Q: The site on the ribonuclease P protein component mixes lysines and arginines with exposed aromatic and aliphatic side chains. How should a helical minibinder divide its surface between pairing with charges and covering nonpolar groups?

The target is: MLPANNRLKNKKVFNDIFRYGKTFSNDVFMMKMTTARSGDATQFGFGVGLKFSKKATRRNKVKRWMREAVRKKIEKITPGHRVIFLANPKYPEEKLNLEIIQKNIDSLFKKAKIIQEE

The starting binder is: DEEDEEEDLDDYQGAFNYFENVVAPHMPKLKKLKKAVKKAKKGSPKEMEKVLGEVIDAMFKFFDAVKAGGVAAAANQ

This is the structural model for those sequences.
């Protein structure tokens, strides 16, 4: 579970991310991101829709895996960003696991240049 | 597991607004989805949830088309 200060909860911020955010993607996820003016901790939200899986238990499991992937890297993430990850509904749900999710989230962090290399 | 949704995308209005204002104008083949989004914005959370998956799919198609050939290429999606 993500720490409270890394959880995206503000509806206006969600709207800003969709409207103004930079977009990065790979086969598994789309990442949308804005940069806040303050140095506050980077905050994350996650979307897994019904088209990805009609099974609520599967969607929740994928969201939990996405949160764990972010948590493992959280101390290396540059502060001040607001981020949403969206699961690609065309990626086969049965092929997803924590390893694939971790690799693809890490790749997006690198594309967005918000992860410290050291 | 209902507590896990506090940090999730629970407010679909942002995604729906982005679809209507940014995606749909460049993807005319999405007429049915555009109508479904307008209806879902006035509906229950269950109605919104059913449409959100299609909106996310449209966003992936839009972004892929823009990367491949710019905004004009999205019209073919």
């Amino acid at each position: 579970m993500l720490p409270a200060n890394n959880r995206l909860k503000n509806k206006k911020v969600f709207n800003d991310i969709f409207r103004y955010g930079k977009t990065f993607s790979n086969d598994v996820f789309m990442m949308k991101m804005t940069t806040a003016r303050s140095g506050d901790a980077t905050q994350f939200g996650f979307g897994v829709g019904l088209k990805f899986s009609k099974k609520a238990t599967r969607r929740n499991k994928v969201k939990r895996w996405m949160r764990e992937a972010v948590r493992k890297k959280i101390e290396k993430i540059t502060p001040g960003h607001r981020v949403i990850f969206l699961a690609n509904p065309k990626y086969p749900e049965e092929k997803l696991n924590l390893e694939i999710i971790q690799k693809n989230i890490d790749s997006l962090f690198k594309k967005a240049k918000i992860i410290q290399e050291e | 597991d209902e507590e896990d949704e506090e940090e999730d995308l629970d407010d679909y209005q942002g995604a729906f607004n982005y679809f209507e204002n940014v995606v749909a104008p460049h993807m005319p083949k999405l007429k049915k989805l555009k109508k479904a989004v307008k209806k879902a914005k006035k509906g229950s959370p269950k109605e919104m949830e059913k449409v959100l998956g299609e909106v996310i799919d449209a966003m992936f198609k839009f972004f892929d088309a823009v990367k491949a050939g710019g905004v004009a290429a999205a019209a073919n999606q």

A: We can weigh that by comparing each variant with the template, meaning the best design so far. Every structure and every verdict on binding here comes from computation, not measurement.

Q: Consider E54D in the binder. Does it raise, lower, or preserve binding?

A: It is predicted to preserve it. On binder helix 3, E54 lies against target K51 and forms a salt bridge with it. The shorter aspartate gives up the packing but keeps the charge pair, so the extra methylene seems dispensable. The starting design remains the template.

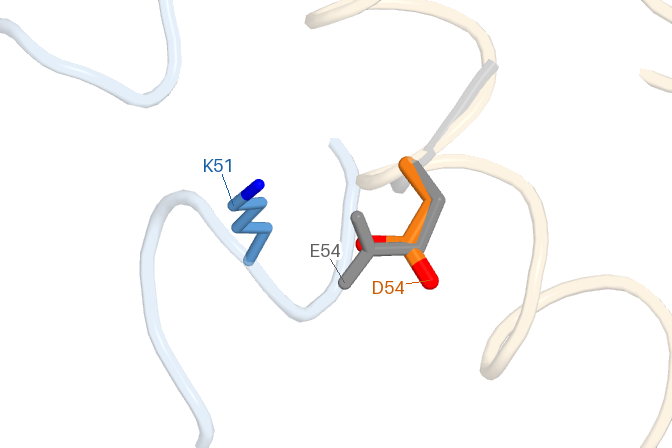
E54D beside target K51, with the old side chain gray, the new one orange and target residues blue. Only one of the repeated predictions is pictured each time, with dashes for its possible hydrogen bonds; the text counts only contacts that most of the models share.

Q: Does binding get worse or better with F60A?

A: Far worse, by the prediction. Binder F60, on helix 3, nestles among target F29, M30, L86, A87, N88 and P89. With alanine, the binder cannot be placed reliably. A methyl group probably covers too little of this largely nonpolar patch, and F60 stays.

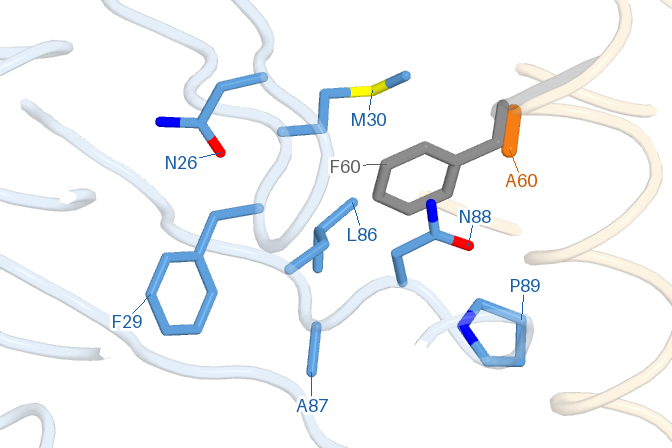
F60A laid onto the template's pose, with target N26, F29, M30 and L86 through P89.

Q: Would you keep the Y18M variant or drop it?

A: Drop it; predicted binding suffers. Y18, on binder helix 1, rests against target F18 and K32. The variant's pose is uncertain, so its contacts offer no explanation. Plausibly a flat ring fits against the phenylalanine and the lysine's carbon chain better than flexible methionine does.

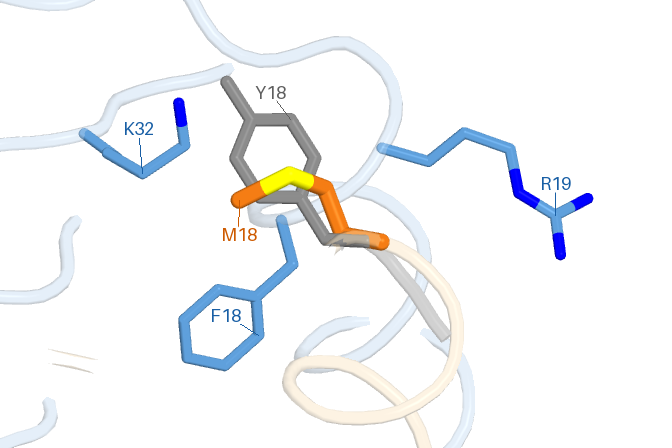
Y18M near target F18, R19 and K32.

Q: How would you describe the impact of M59W on binding?

A: Negative, in the model, so M59 stays. This helix 3 methionine meets target F18, M30 and L86, whereas the tryptophan variant finds no dependable placement. Tryptophan is also hydrophobic, but its double ring may be too bulky for the space.

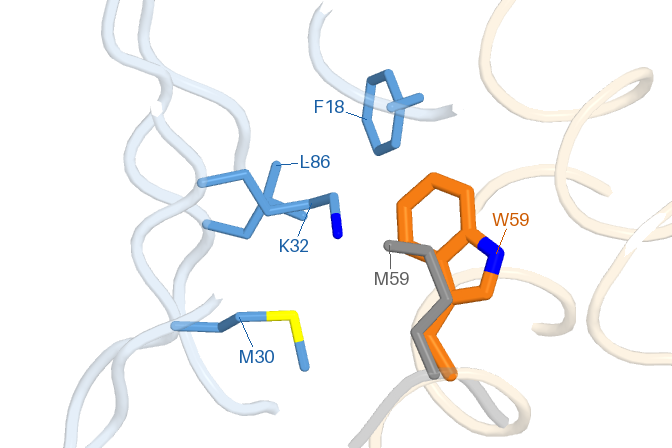
M59W among target F18, M30, K32 and L86.

Q: Consider M59F. Does it raise, lower, or preserve binding?

A: Preserves it, as computed. Phenylalanine touches the same target F18, M30 and L86 as methionine. An aromatic ring is therefore tolerated, which supports size or shape as tryptophan's problem. With no clear gain, the template keeps methionine.

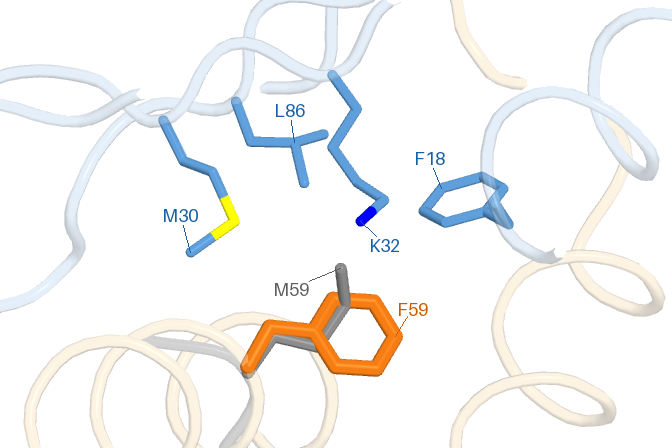
M59F among target F18, M30, K32 and L86.

Q: Is binding worse or better with E5D?

A: Most likely neither, going by the prediction. E5, on binder helix 1, has no consistent partner, and aspartate only grazes target N60 and R67. The charge is conserved at a peripheral position, and the substitution is not carried forward.

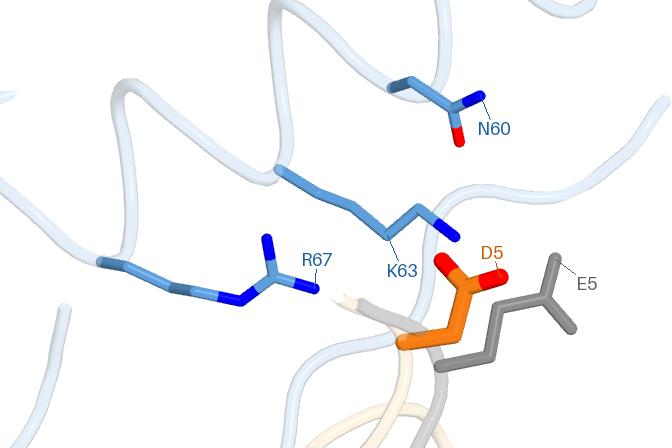
E5D with target N60, K63 and R67.

Q: Would you keep D11M or drop it?

A: Keep it; predicted binding improves greatly. D11, on binder helix 1, hardly reaches target K11. Methionine settles between target F14 and F18, on a helix, and G45, F46, G47 and I84, on strands. Burying a carboxylate means stripping away tightly held water, whereas burying methionine is favorable, so the gain probably comes from filling this nonpolar pocket.

Other contacts shift too. Binder Y18, E49 and M59 gain packing against target R19, R59 and K32, respectively. Binder G14 loses its backbone hydrogen bond to target N15, and binder E49 and E54 lose their packing against target L50 and K51. The D11M variant becomes the template.

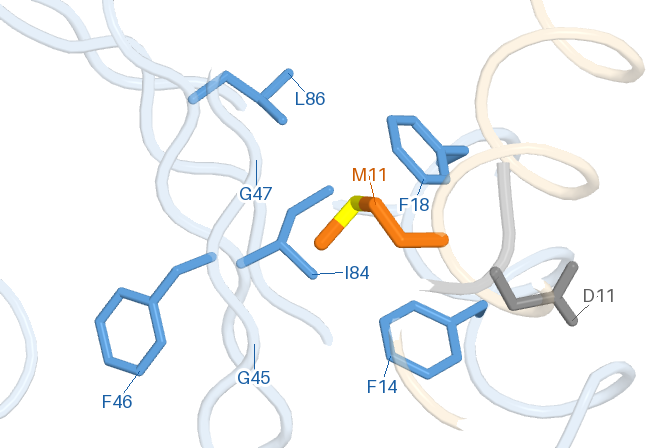
D11M with the old binder laid onto the new pose, among target F14, F18, G45 through G47, I84 and L86.

Q: What is the impact of D1M on binding?

A: Negligible, as modelled. D1, in the loop at the binder's tip, only brushes target M1 and R64, and methionine makes no lasting contact. A nonpolar side chain presumably offers little without a surface to cover. D1 stays.

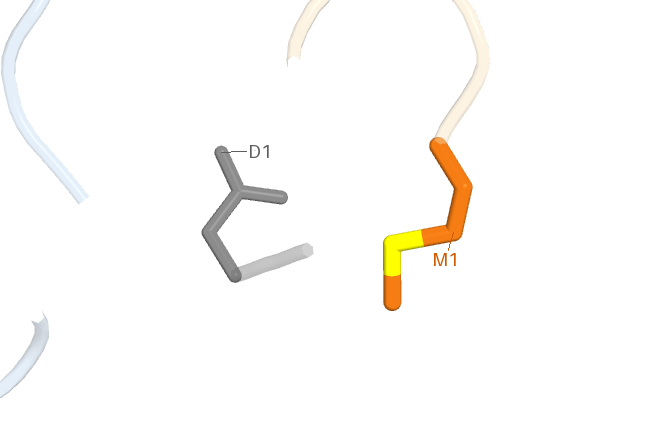
D1M with the old binder laid onto the new pose and no target residue close enough to draw.

Q: Consider D10S. Does it raise, lower, or preserve binding?

A: It is expected to preserve it. At this helix 1 position, both aspartate and serine lie against target K11 and F14, and in the variant binder M11 also reaches target L86. The negative charge seems unnecessary, even beside a lysine. The template is unchanged.

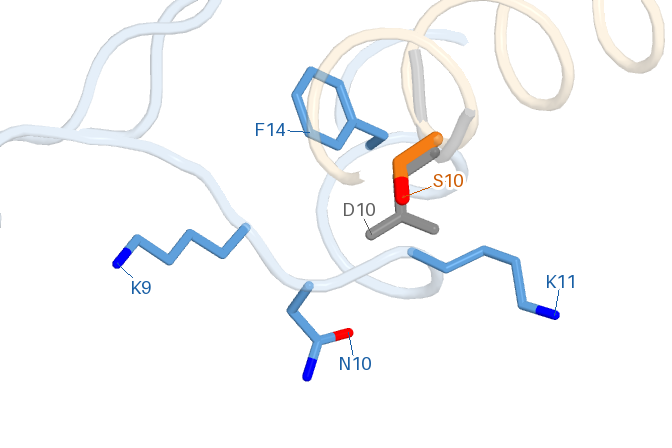
D10S beside target K9, N10, K11 and F14.

Q: Does binding get worse or better with Y18E?

A: Much worse, the prediction says. In the template, binder Y18 leans on target F18, R19 and K32. Glutamate still touches target F18 and forms a salt bridge with K32, but loses R19. Binder M59 also parts from target K32 and L86, and binder E49 loses packing against target R59, although binder E54 and D57 gain contacts with target K51 and P89.

The new charge pairs apparently cannot replace the lost packing. Together with Y18M, this suggests that the ring matters, and Y18 stays.

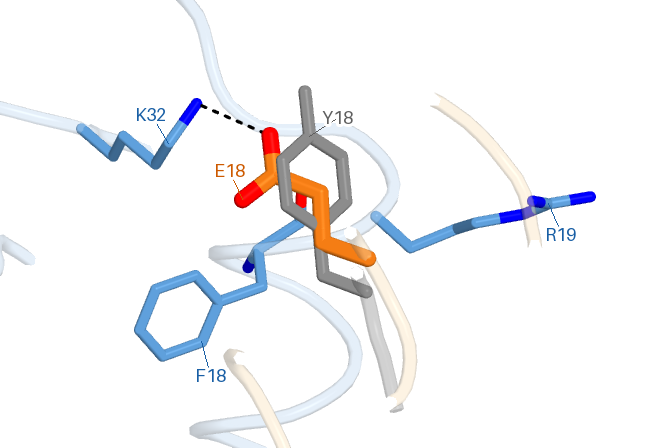
Y18E near target F18, R19 and K32.

Q: Would you keep the D57V variant or drop it?

A: Either way; predicted binding hardly shifts. In the current template, D57 on binder helix 3 touches target K90 and forms a salt bridge with it. Valine instead sits against target K51 and P89, while binder E49 loses packing against target R59. The nonpolar contact may offset the lost charge pair. The template retains D57.

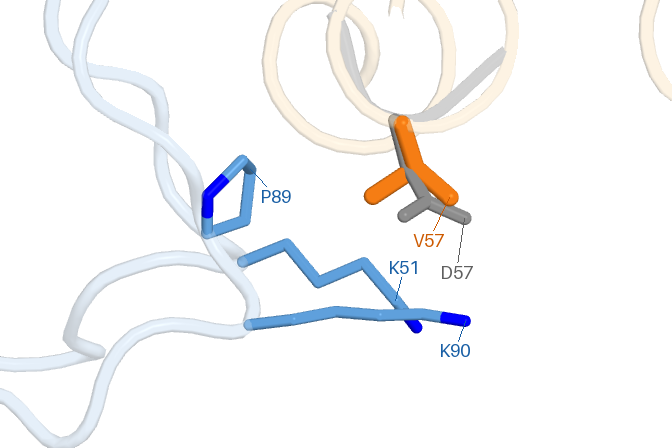
D57V with target K51, P89 and K90.

Q: How would you describe the impact of M11L?

A: Negligible for predicted binding. Leucine keeps target F14, F18, F46 and G47 but misses G45 and I84, and binder E49 no longer lies against target R59. A shorter, branched hydrophobic side chain appears to fill enough of the pocket. M11 stays.

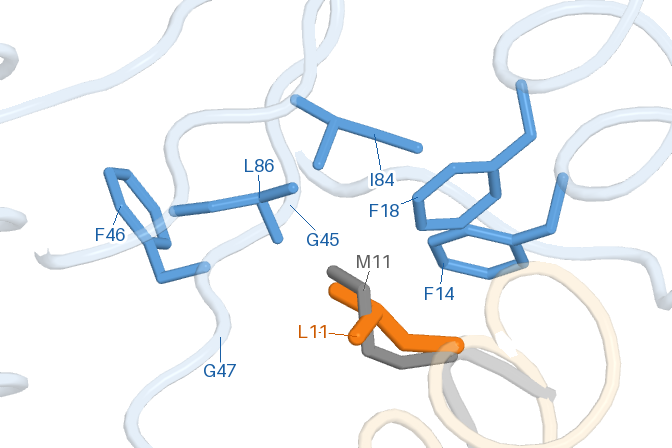
M11L among target F14, F18, G45 through G47, I84 and L86.

Q: Consider M11N. Does it raise, lower, or preserve binding?

A: Lowers it sharply, in the prediction. Asparagine loses methionine's pocket contacts and meets only target K11. Binder D10 separates from target K11 and F14, and binder Y18 from target K32. Binder E7 and D8 gain salt bridges to target R67, with D8 also touching K63, but that does not rescue the variant.

Since asparagine is neutral, simply removing the original charge at position 11 seems insufficient: the pocket probably needs a sizeable nonpolar surface. The template keeps M11.

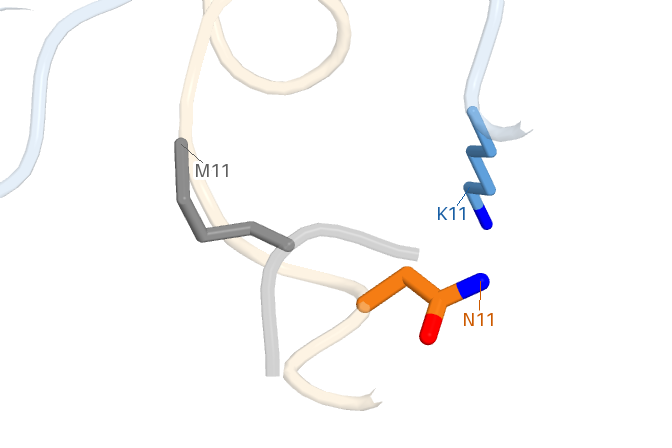
M11N with the old binder laid onto the new pose, beside target K11.

Q: Is binding worse or better with Q13E?

A: Neither, as far as the model shows. Q13, on binder helix 1, skims target N15, while glutamate rests against target K11 without a salt bridge. Placing an acid near a lysine evidently does not guarantee a gain, and Q13 stays.

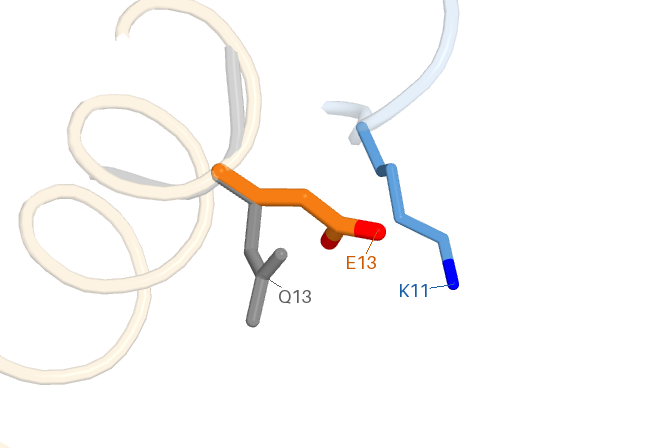
Q13E beside target K11.

Q: Would you keep G14H or drop it?

A: Drop it; binding is expected to suffer. G14, on binder helix 1, makes only glancing contact with target N15 and F18. Histidine presses against target F14, N15 and F18 and forms a hydrogen bond to the backbone of target K11. However, binder N17 loses its hydrogen bond to target N15, and binder E49 its packing against target R59. Glycine may permit a close approach that histidine disturbs, despite the added contacts.

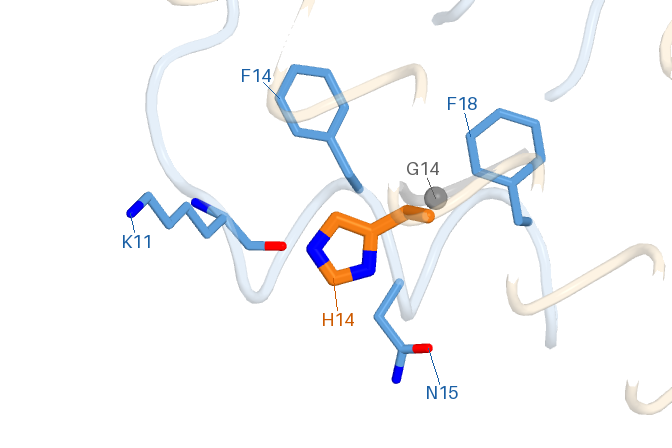
G14H near target K11, F14, N15 and F18.

Q: How would you describe the impact of D10M on binding?

A: Positive, according to the prediction. Methionine keeps aspartate's contacts with target K11 and F14 and extends to K9 and N10 in the adjoining target loop. Binder M11 also gains target L86, but that happens with D10S too, without benefit. The likelier cause is the longer nonpolar chain covering more of the pocket's rim. D10M joins D11M in the template.

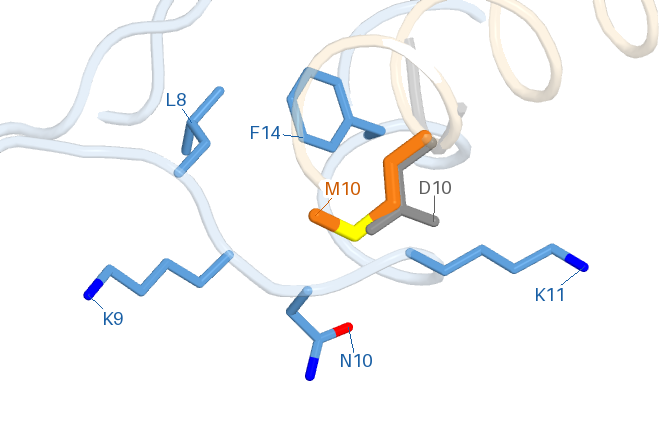
D10M beside target L8, K9, N10, K11 and F14.

Q: Consider M11Y. Does it raise, lower, or preserve binding?

A: Preserves it, as modelled. Tyrosine retains methionine's pocket contacts except target L86, and adds hydrogen bonds to the backbone of target G47 and F85. Binder F60 gains target A87, but binder M59 loses target M30, K32 and L86. The gains and losses may cancel, and M11 stays.

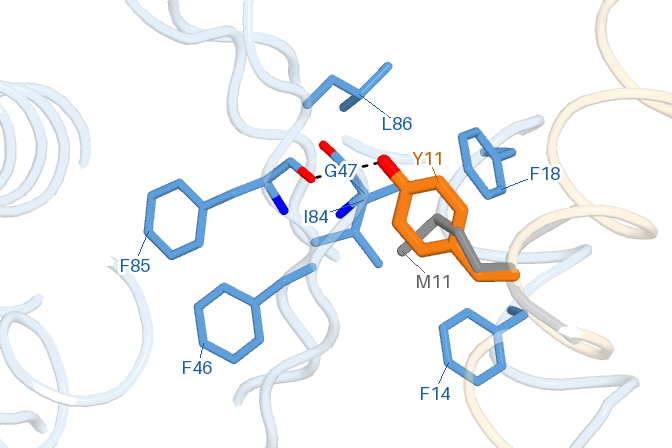
M11Y among target F14, F18, F46, G47, I84, F85 and L86.

Q: Which design is best overall?

A: D10M+D11M, which has a confidently modelled interface and is predicted to bind far better than the start.

Its sequence is: DEEDEEEDLMMYQGAFNYFENVVAPHMPKLKKLKKAVKKAKKGSPKEMEKVLGEVIDAMFKFFDAVKAGGVAAAANQ

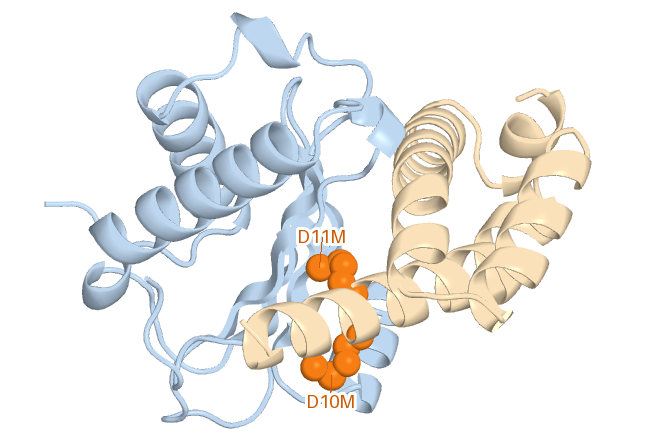
The whole final complex, with the target pale blue, the binder pale orange and the D10M+D11M side chains as orange spheres.

Q: What does this target want from a binder?

A: The predictions favor broad nonpolar coverage from helices 1 and 3. Binder position 11 should fill the pocket by target F14, F18, F46 and G47, with methionine, leucine or tyrosine. At position 10, methionine suits the rim better than aspartate or serine. Tyrosine is favored at binder position 18, methionine or phenylalanine at 59, and phenylalanine at 60, against target F29, M30 and P89. Binder A15, I56 and F63 extend this surface, though no variant tests them.

Around it, binder D4 and E7 pair with target R7, and binder D8, E49 and D57 with target K63, R59 and K90, respectively. The peripheral substitutions tried change predicted binding little.

The predictions argue against small polar residues at binder position 11, losing the ring at 18 or 60, tryptophan at 59, and histidine in place of G14. They favor adding nonpolar side chains where the target has both room for them and a surface to cover.